# Changing a nanobody at its interface with a beta-galactosidase C-terminal domain

The starting design is a 125-residue nanobody set against a beta-galactosidase C-terminal domain-containing protein from Planctomycetota.

Target sequence: MIEEGTWAWLEIGESDLFAGPLPESVACSAFANRELYLVLANYGQAPASVETSGKYVPVAEPSAAGATRWDLEARSLRILRRCDV

Starting nanobody: QVQLVETGGGLVQAGGSLRLSCAASGRIFSDLIIAWFRQAPGTEREFVALIVYEGITFYADSVKGRFVISRDNDKNMAYLQMNSLKSEDTAIYYCGASKRLPGEISLDADSFDYWGQGTQVTVSS

Here is the predicted structure of the unmutated complex.
Amino acid sequence: MIEEGTWAWLEIGESDLFAGPLPESVACSAFANRELYLVLANYGQAPASVETSGKYVPVAEPSAAGATRWDLEARSLRILRRCDV
Amino acid sequence: QVQLVETGGGLVQAGGSLRLSCAASGRIFSDLIIAWFRQAPGTEREFVALIVYEGITFYADSVKGRFVISRDNDKNMAYLQMNSLKSEDTAIYYCGASKRLPGEISLDADSFDYWGQGTQVTVSS
């Protein structure tokens, strides 16, 4: 559950959020509202994987164990919340 | 159980702006993922933008920096502010909604449960 508050779109470089460059088909947007959120989208026709610098959980599964590796199906996106606090 | 109605389309010159509105009725609007898609003649519906909650947004590369999606949950409204319009933006624009956040959301139109009738946007040069 995302808390109410002021949303801010963050201009954060990929090197600060990810362990390496994103695959060409993957785009990211970052947002803050007391927590850091990422939208990771795979525009490609094949699955892609992304490694984040910190741990995240899917917003749809807030009780999940935090992870740094994220597999994205073709033509899909995930919304993640930073959880290594 | 959700009905969506788009308004705000029209004819505009290249470089101009339009604001599309999407009015929702039915279930609780704040629980919906809202997206805009567009369809030019002879093509499939193409993802434009989505908004989750009041502030998490994502845009297709072709519109990033020119279009802004927003929502007003008190009024059950979503909006697409379209700036710096190009002839390539000419299409019927559809408001779509999904009632849940699965772990992964498809960018294809098939993942959205509810649709409005569409509103025509025509950009003339």

The nanobody's CDR2 loop rests Leu50, Val52, Ile56 and Phe58 on a largely hydrophobic target surface that includes Phe31, Tyr37, Val39, Leu77 and Ile79. In CDR3, Ile105 and Leu107 form backbone hydrogen bonds with target Leu77 and Arg75, while Asp108 makes a salt bridge to that arginine. Numbering is sequential along each chain, rather than by an antibody scheme.

All structures and effects here come from computation, and none has been measured. Each variant changes only the nanobody and is compared with the baseline, the best design so far.

## p.Tyr53Phe and p.Ser106Val

Problem: Tyr53 in CDR2 lies against target Ile2, and Ser106 in CDR3 grazes target Arg75 and Ser76. What happens when both lose their hydroxyls?

Solution: The pair is expected to reduce affinity. The variant has no reliable pose, so contacts cannot explain the loss.

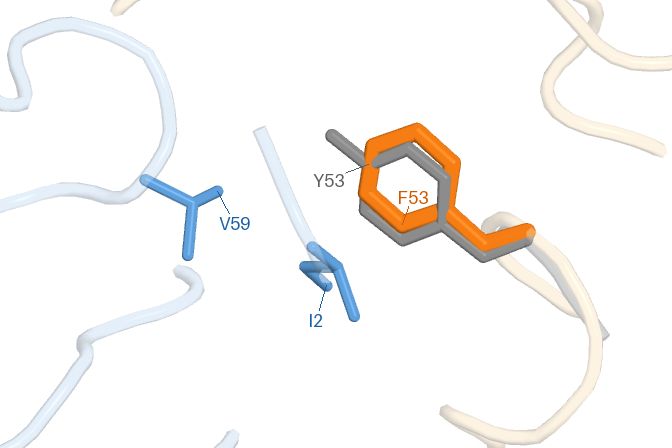
p.Tyr53Phe, overlaid on the earlier pose near target Ile2 and Val59, with the old side chain gray, the new one orange and target residues blue. Here and below, any dashes link polar atoms that lie close in one sampled model; a bond that most other predictions lack is treated as absent in the text.

## p.Ile105Lys

Problem: Ile105 meets target Leu77 through both side chain and backbone. How does lysine fare here?

Solution: Predicted affinity falls, and no dependable pose emerges. A charged side chain probably suits this hydrophobic neighbor poorly.

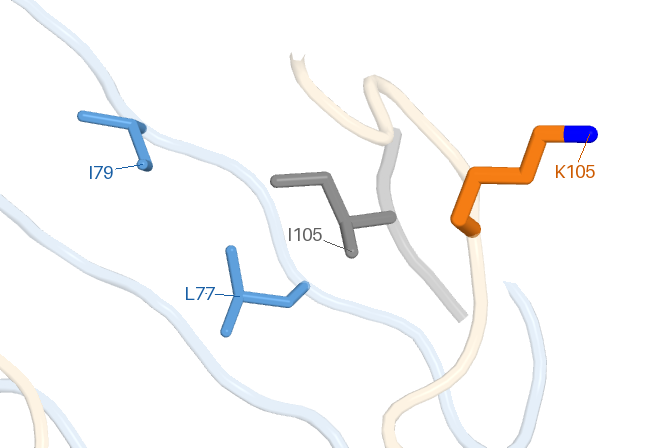
p.Ile105Lys with target Leu77 and Ile79.

## p.Val52Ile and p.Leu107Thr

Problem: Val52 touches target Ile79, while Leu107 nestles against target Tyr43, Arg75, Ser76 and Leu77. What follows from enlarging one and shortening the other?

Solution: This is expected to reduce affinity sharply, and the pose becomes uncertain. Threonine may cover too little of leucine's site, though either change could be responsible.

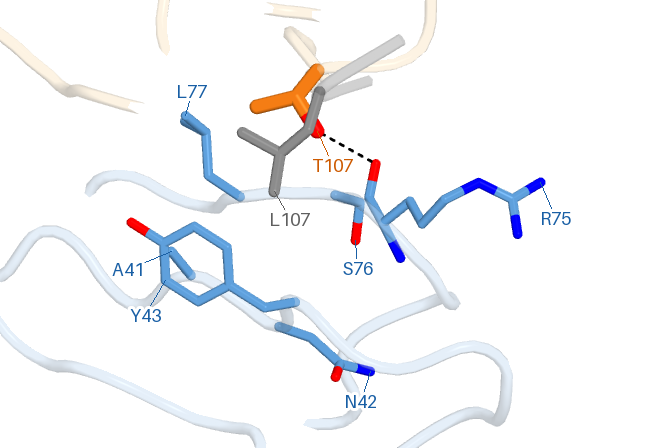
p.Leu107Thr with target Tyr43, Arg75, Ser76 and Leu77.

## p.Arg100Tyr

Problem: Arg100 in CDR3 has no consistent target contact. What does an aromatic ring do here?

Solution: The change is expected to enhance affinity and joins the baseline. Tyr100 settles against target Val59 and Ala60 and hydrogen-bonds to the Ala60 backbone, probably giving CDR3 extra purchase on this loop. Elsewhere, Glu104 gains contact with target Leu72, and Phe58 leaves target Ala27.

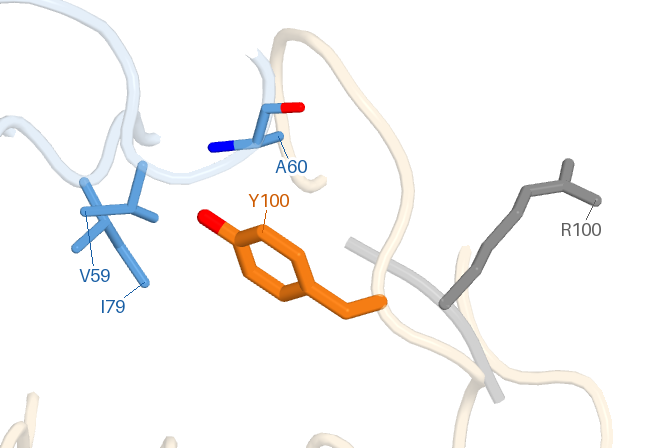
p.Arg100Tyr with target Val59, Ala60 and Ile79.

## p.Asp31Val and p.Pro102Val

Problem: Asp31 in CDR1 makes no lasting target contact, and Pro102 only brushes target Ala60 and Glu61. What do two valines bring?

Solution: They are expected to reduce affinity. Val31 remains unengaged and Val102 just skims Ala60, so the contacts explain little. Proline may have helped shape CDR3.

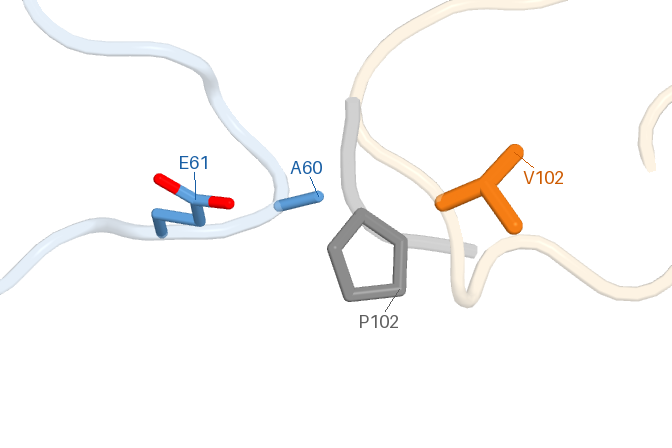
p.Pro102Val with target Ala60 and Glu61.

## p.Gly55Phe and p.Glu104Thr

Problem: Gly55 in CDR2 hardly reaches target Trp7 and Phe31. Glu104 hydrogen-bonds to target Ser76 and the Glu73 backbone and now forms a salt bridge with target Arg78, but sits near Glu73's negative charge. How do phenylalanine and threonine compare?

Solution: Together they are expected to enhance affinity, and both are carried forward. Phe55 lies against target Ile2 and Tyr37, while Thr104 hydrogen-bonds to Arg78. Tyr53 and Ile56 lose contact with Trp7. Added hydrophobic burial and relief of charge repulsion are both plausible contributors.

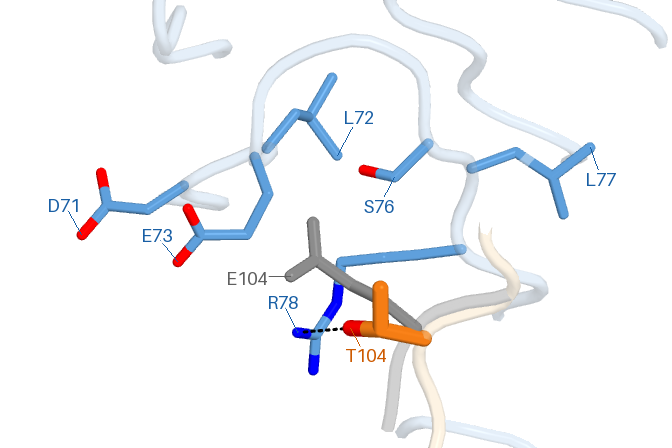
p.Glu104Thr with target Glu73, Ser76 and Arg78.

## p.Phe55Ile

Problem: Phe55 rests on target Ile2 and Tyr37. Can a branched aliphatic side chain do the same job?

Solution: Isoleucine is expected to reduce affinity. It touches target Trp7 instead of those two residues, suggesting that reach and shape matter beyond hydrophobicity.

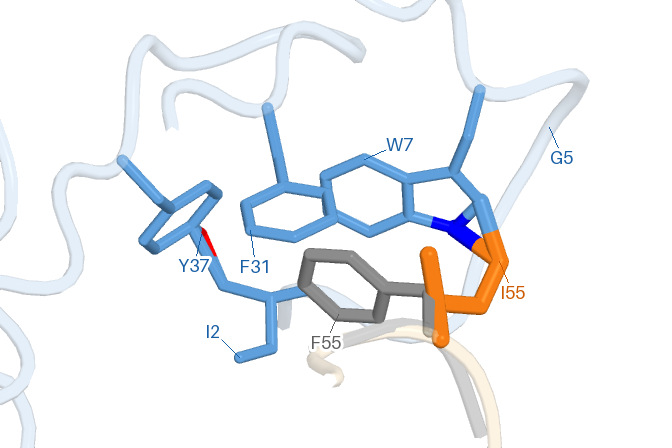
p.Phe55Ile with target Ile2, Trp7 and Tyr37.

## p.Gly103Glu and p.Ile105Tyr

Problem: Gly103 lightly touches target Ala60, Leu77, Arg78 and Ile79, and Ile105 now lies against both Leu77 and Ile79. What do larger residues do?

Solution: A steep drop in affinity is predicted. Tyr105 keeps isoleucine's contacts. Glu103 touches target Pro58 and forms a salt bridge with Arg78, but approaches target Glu61, and Thr104 loses its hydrogen bond. Repulsion and competition for Arg78 may contribute, as may tyrosine's bulk.

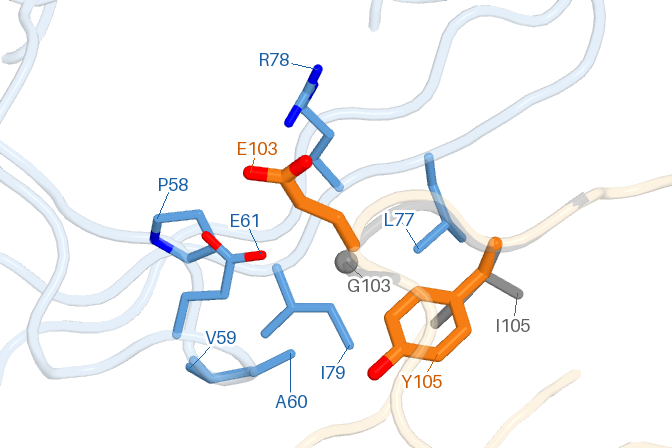
p.Ile105Tyr and p.Gly103Glu with target Pro58, Glu61, Leu77, Arg78 and Ile79.

## p.Tyr53Asn

Problem: Tyr53 now makes only glancing contact with target Val59. Does a smaller polar residue matter here?

Solution: It is expected to reduce affinity. Asn53 has no stable target contact, and Phe55 loses target Ile2, although Lys64 and Leu107 pick up target Trp9 and Leu77, respectively. Tyrosine may help hold CDR2 in shape.

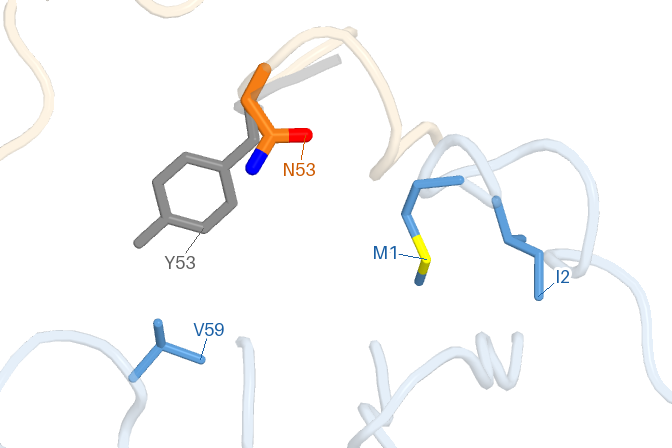
p.Tyr53Asn with target Met1, Ile2 and Val59.

## p.Phe55Asn and p.Thr104Ile

Problem: Phe55 covers target Ile2 and Tyr37, and Thr104 hydrogen-bonds to target Arg78. What if the first turns polar and the second nonpolar?

Solution: Modelled affinity falls a long way. Asn55 merely grazes target Ile2, Phe31 and Asn33, while Ile104 leans on Arg78 without a hydrogen bond. Both losses probably count.

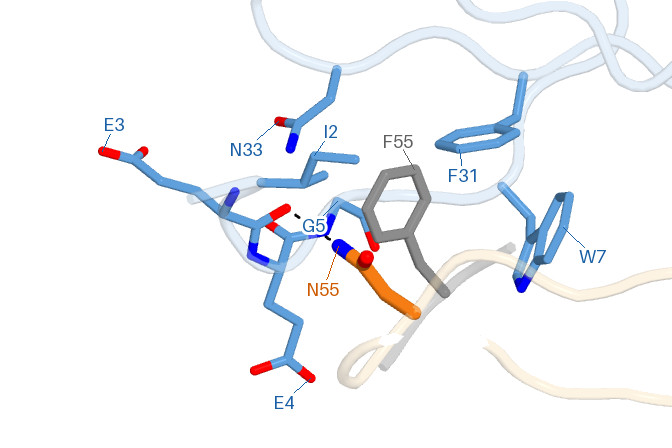
p.Phe55Asn with target Ile2, Phe31 and Asn33.

## p.Thr104Ile

Problem: Thr104 again starts hydrogen-bonded to target Arg78. What does isoleucine do on its own?

Solution: It is expected to reduce affinity, though less than the preceding pair. Ile104 touches Arg78, and Phe55 slips off target Ile2. Both side chains are beta-branched, so threonine's hydroxyl is the likely advantage.

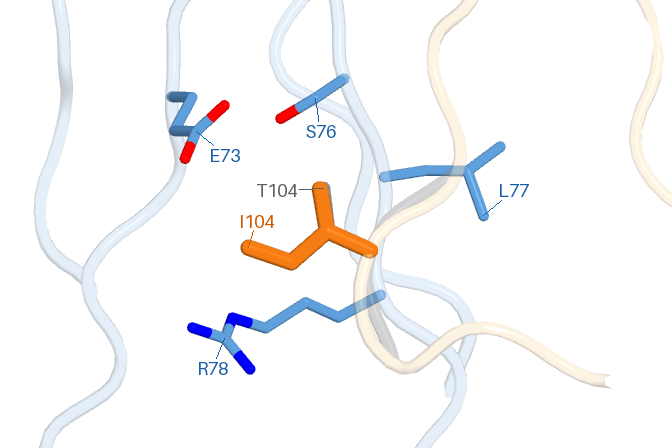
p.Thr104Ile with target Glu73, Ser76 and Arg78.

## p.Phe55Arg and p.Gly103Asp

Problem: Phe55 contacts target Ile2 and Tyr37, while Gly103 sits loosely beside target Ala60 and Arg78. How are two new charges received?

Solution: Weaker binding is predicted. Arg55 moves to target Trp7. Asp103 repeats glutamate's pattern, touching target Pro58 and pairing with Arg78 close to target Glu61, while Thr104's hydrogen bond disappears. The salt bridge apparently does not repay these costs.

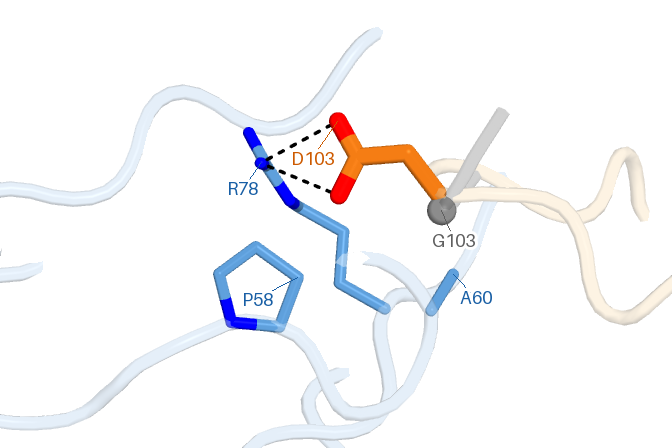
p.Gly103Asp with target Pro58, Ala60 and Arg78.

## p.Gly103Ala and p.Leu107Arg

Problem: Gly103 has only faint contacts, whereas Leu107 lies against target Arg75 and Ser76 and shares a backbone hydrogen bond with Arg75. What do alanine and arginine do?

Solution: They are expected to reduce affinity greatly, and no trustworthy pose results. Arg107 might repel target Arg75, but its effect cannot be separated from alanine's.

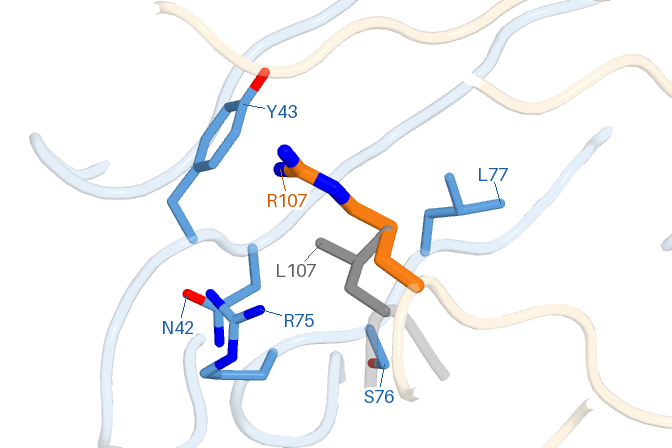
p.Leu107Arg, overlaid on the earlier pose near target Tyr43, Arg75, Ser76 and Leu77.

## p.Tyr100Leu and p.Leu107Ser

Problem: Tyr100 rests on target Val59 and Ala60, and Leu107 on target Arg75 and Ser76. How do smaller side chains fare?

Solution: Predicted affinity is far lower, with the pose unresolved. All three variants replacing Leu107 share this result, which suggests that its hydrophobic bulk matters, although each carries a second change.

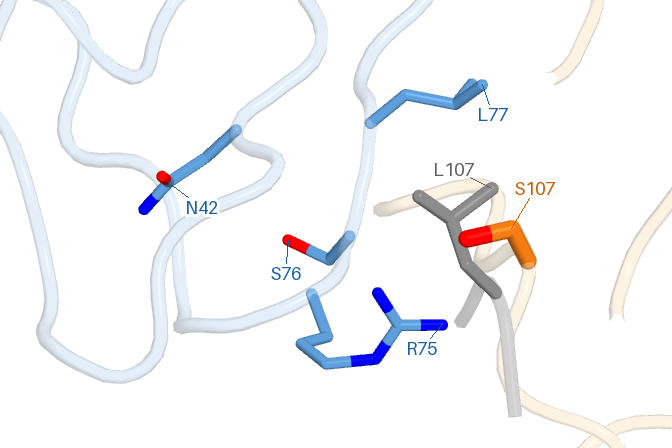
p.Leu107Ser, overlaid on the earlier pose near target Arg75, Ser76 and Leu77.

## p.Tyr53His and p.Phe55Trp

Problem: Tyr53 skims target Val59, and Phe55 meets target Ile2 and Tyr37. Are other aromatic rings interchangeable with these?

Solution: The exchange is expected to reduce affinity. His53 finds no consistent partner, and Trp55 keeps Tyr37 but not Ile2. Ring shape may matter at either position.

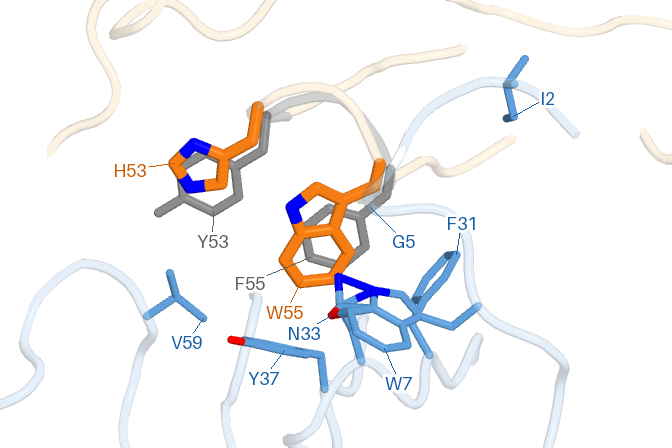
p.Phe55Trp and p.Tyr53His with target Ile2, Tyr37 and Val59.

## p.Phe58His and p.Gly103Asn

Problem: Phe58 now sits on target Val39, Ala41 and Leu77, and Gly103 lies near target Ala60. What comes of two polar replacements?

Solution: This pair is expected to enhance affinity and becomes the baseline, even though Phe55 loses target Ile2. His58 keeps phenylalanine's contacts and adds hydrogen bonds to target Ser29 and Tyr43. Asn103 hydrogen-bonds to target Glu61. Histidine seems to suit a hydrophobic patch with a polar rim, and a neutral amide can approach Glu61 without repulsion. Neither change is tried alone, so the credit is shared.

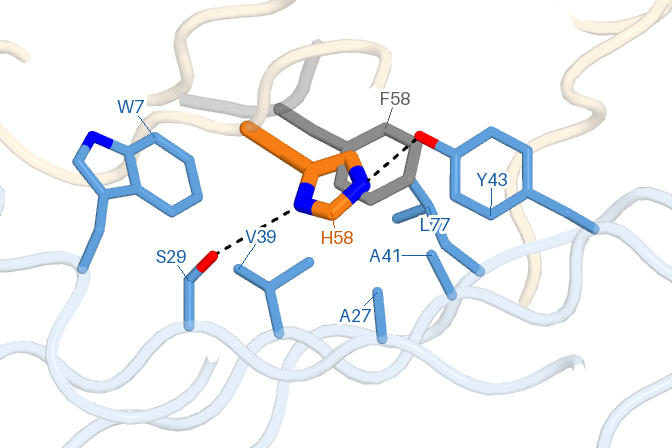
p.Phe58His with target Ser29, Val39, Ala41, Tyr43 and Leu77.

## p.Tyr53Phe and p.Leu101Gly

Problem: Tyr53 just reaches target Val59, and Leu101 is now the residue resting on target Val59 and Ala60. What follows from removing a hydroxyl and a whole side chain?

Solution: A large loss of affinity is expected. Phe53 has no lasting contact, and Gly101 only brushes Ala60. Tyr100 returns to Val59 and Ala60, but Asp108 no longer rests against target Arg75. Glycine may loosen CDR3, though p.Tyr53Phe could also contribute.

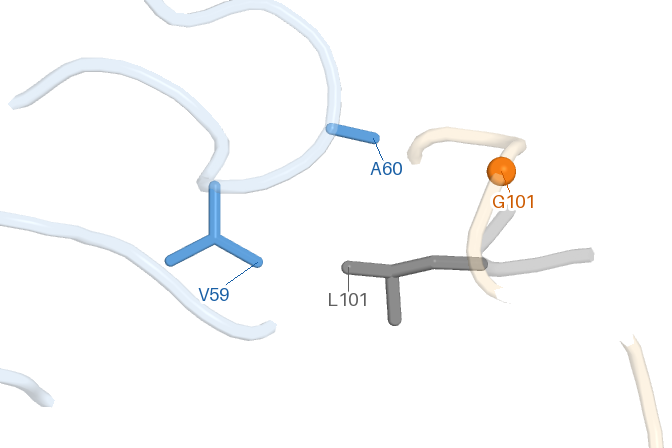
p.Leu101Gly with target Val59 and Ala60.

## The resulting design

The best design carries p.Gly55Phe, p.Phe58His, p.Arg100Tyr, p.Gly103Asn and p.Glu104Thr. Its predicted affinity is far above that of the start, and its interface is modelled with confidence.

Final nanobody: QVQLVETGGGLVQAGGSLRLSCAASGRIFSDLIIAWFRQAPGTEREFVALIVYEFITHYADSVKGRFVISRDNDKNMAYLQMNSLKSEDTAIYYCGASKYLPNTISLDADSFDYWGQGTQVTVSS

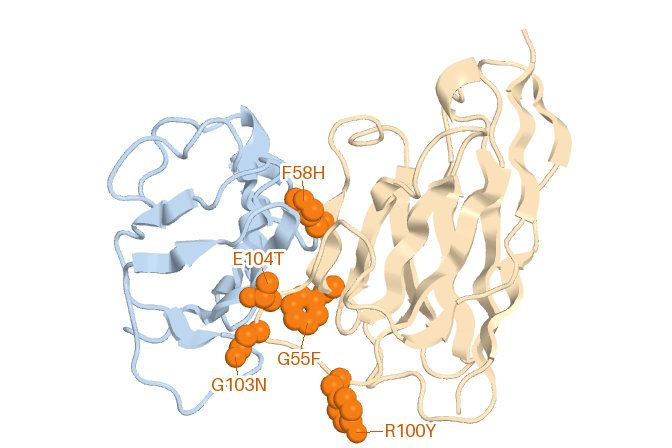
The final complex, with the target pale blue, the nanobody pale orange and side chains that differ from the start as orange spheres.

## What this target wants from a binder

The predictions favor a hydrophobic CDR2 face: Leu50 on target Leu77, Val52 on target Ile79, Ile56 on target Phe31, Tyr37 and Ile79, and Phe55 on Tyr37. At position 58, they support a ring that also hydrogen-bonds to target Ser29 and Tyr43.

In CDR3, they favor aliphatic Ile105 and Leu107, whose backbones pair with target Leu77 and Arg75, alongside the salt bridge from Asp108 to Arg75. Leu101 covers target Val59 and Ala60. Neutral hydrogen-bonding residues suit the nearby charges, with Asn103 facing target Glu61 and Thr104 facing target Arg78. Tyr53 and Tyr100 are also favored, although neither is a firm contact in the final model.

The predictions argue against lysine at 105, isoleucine at 55 or 104, and asparagine at 53. Paired changes add more tentative warnings against acids at 103, glycine at 101, tyrosine at 105, other replacements for Phe55, and polar or charged residues in place of Leu107.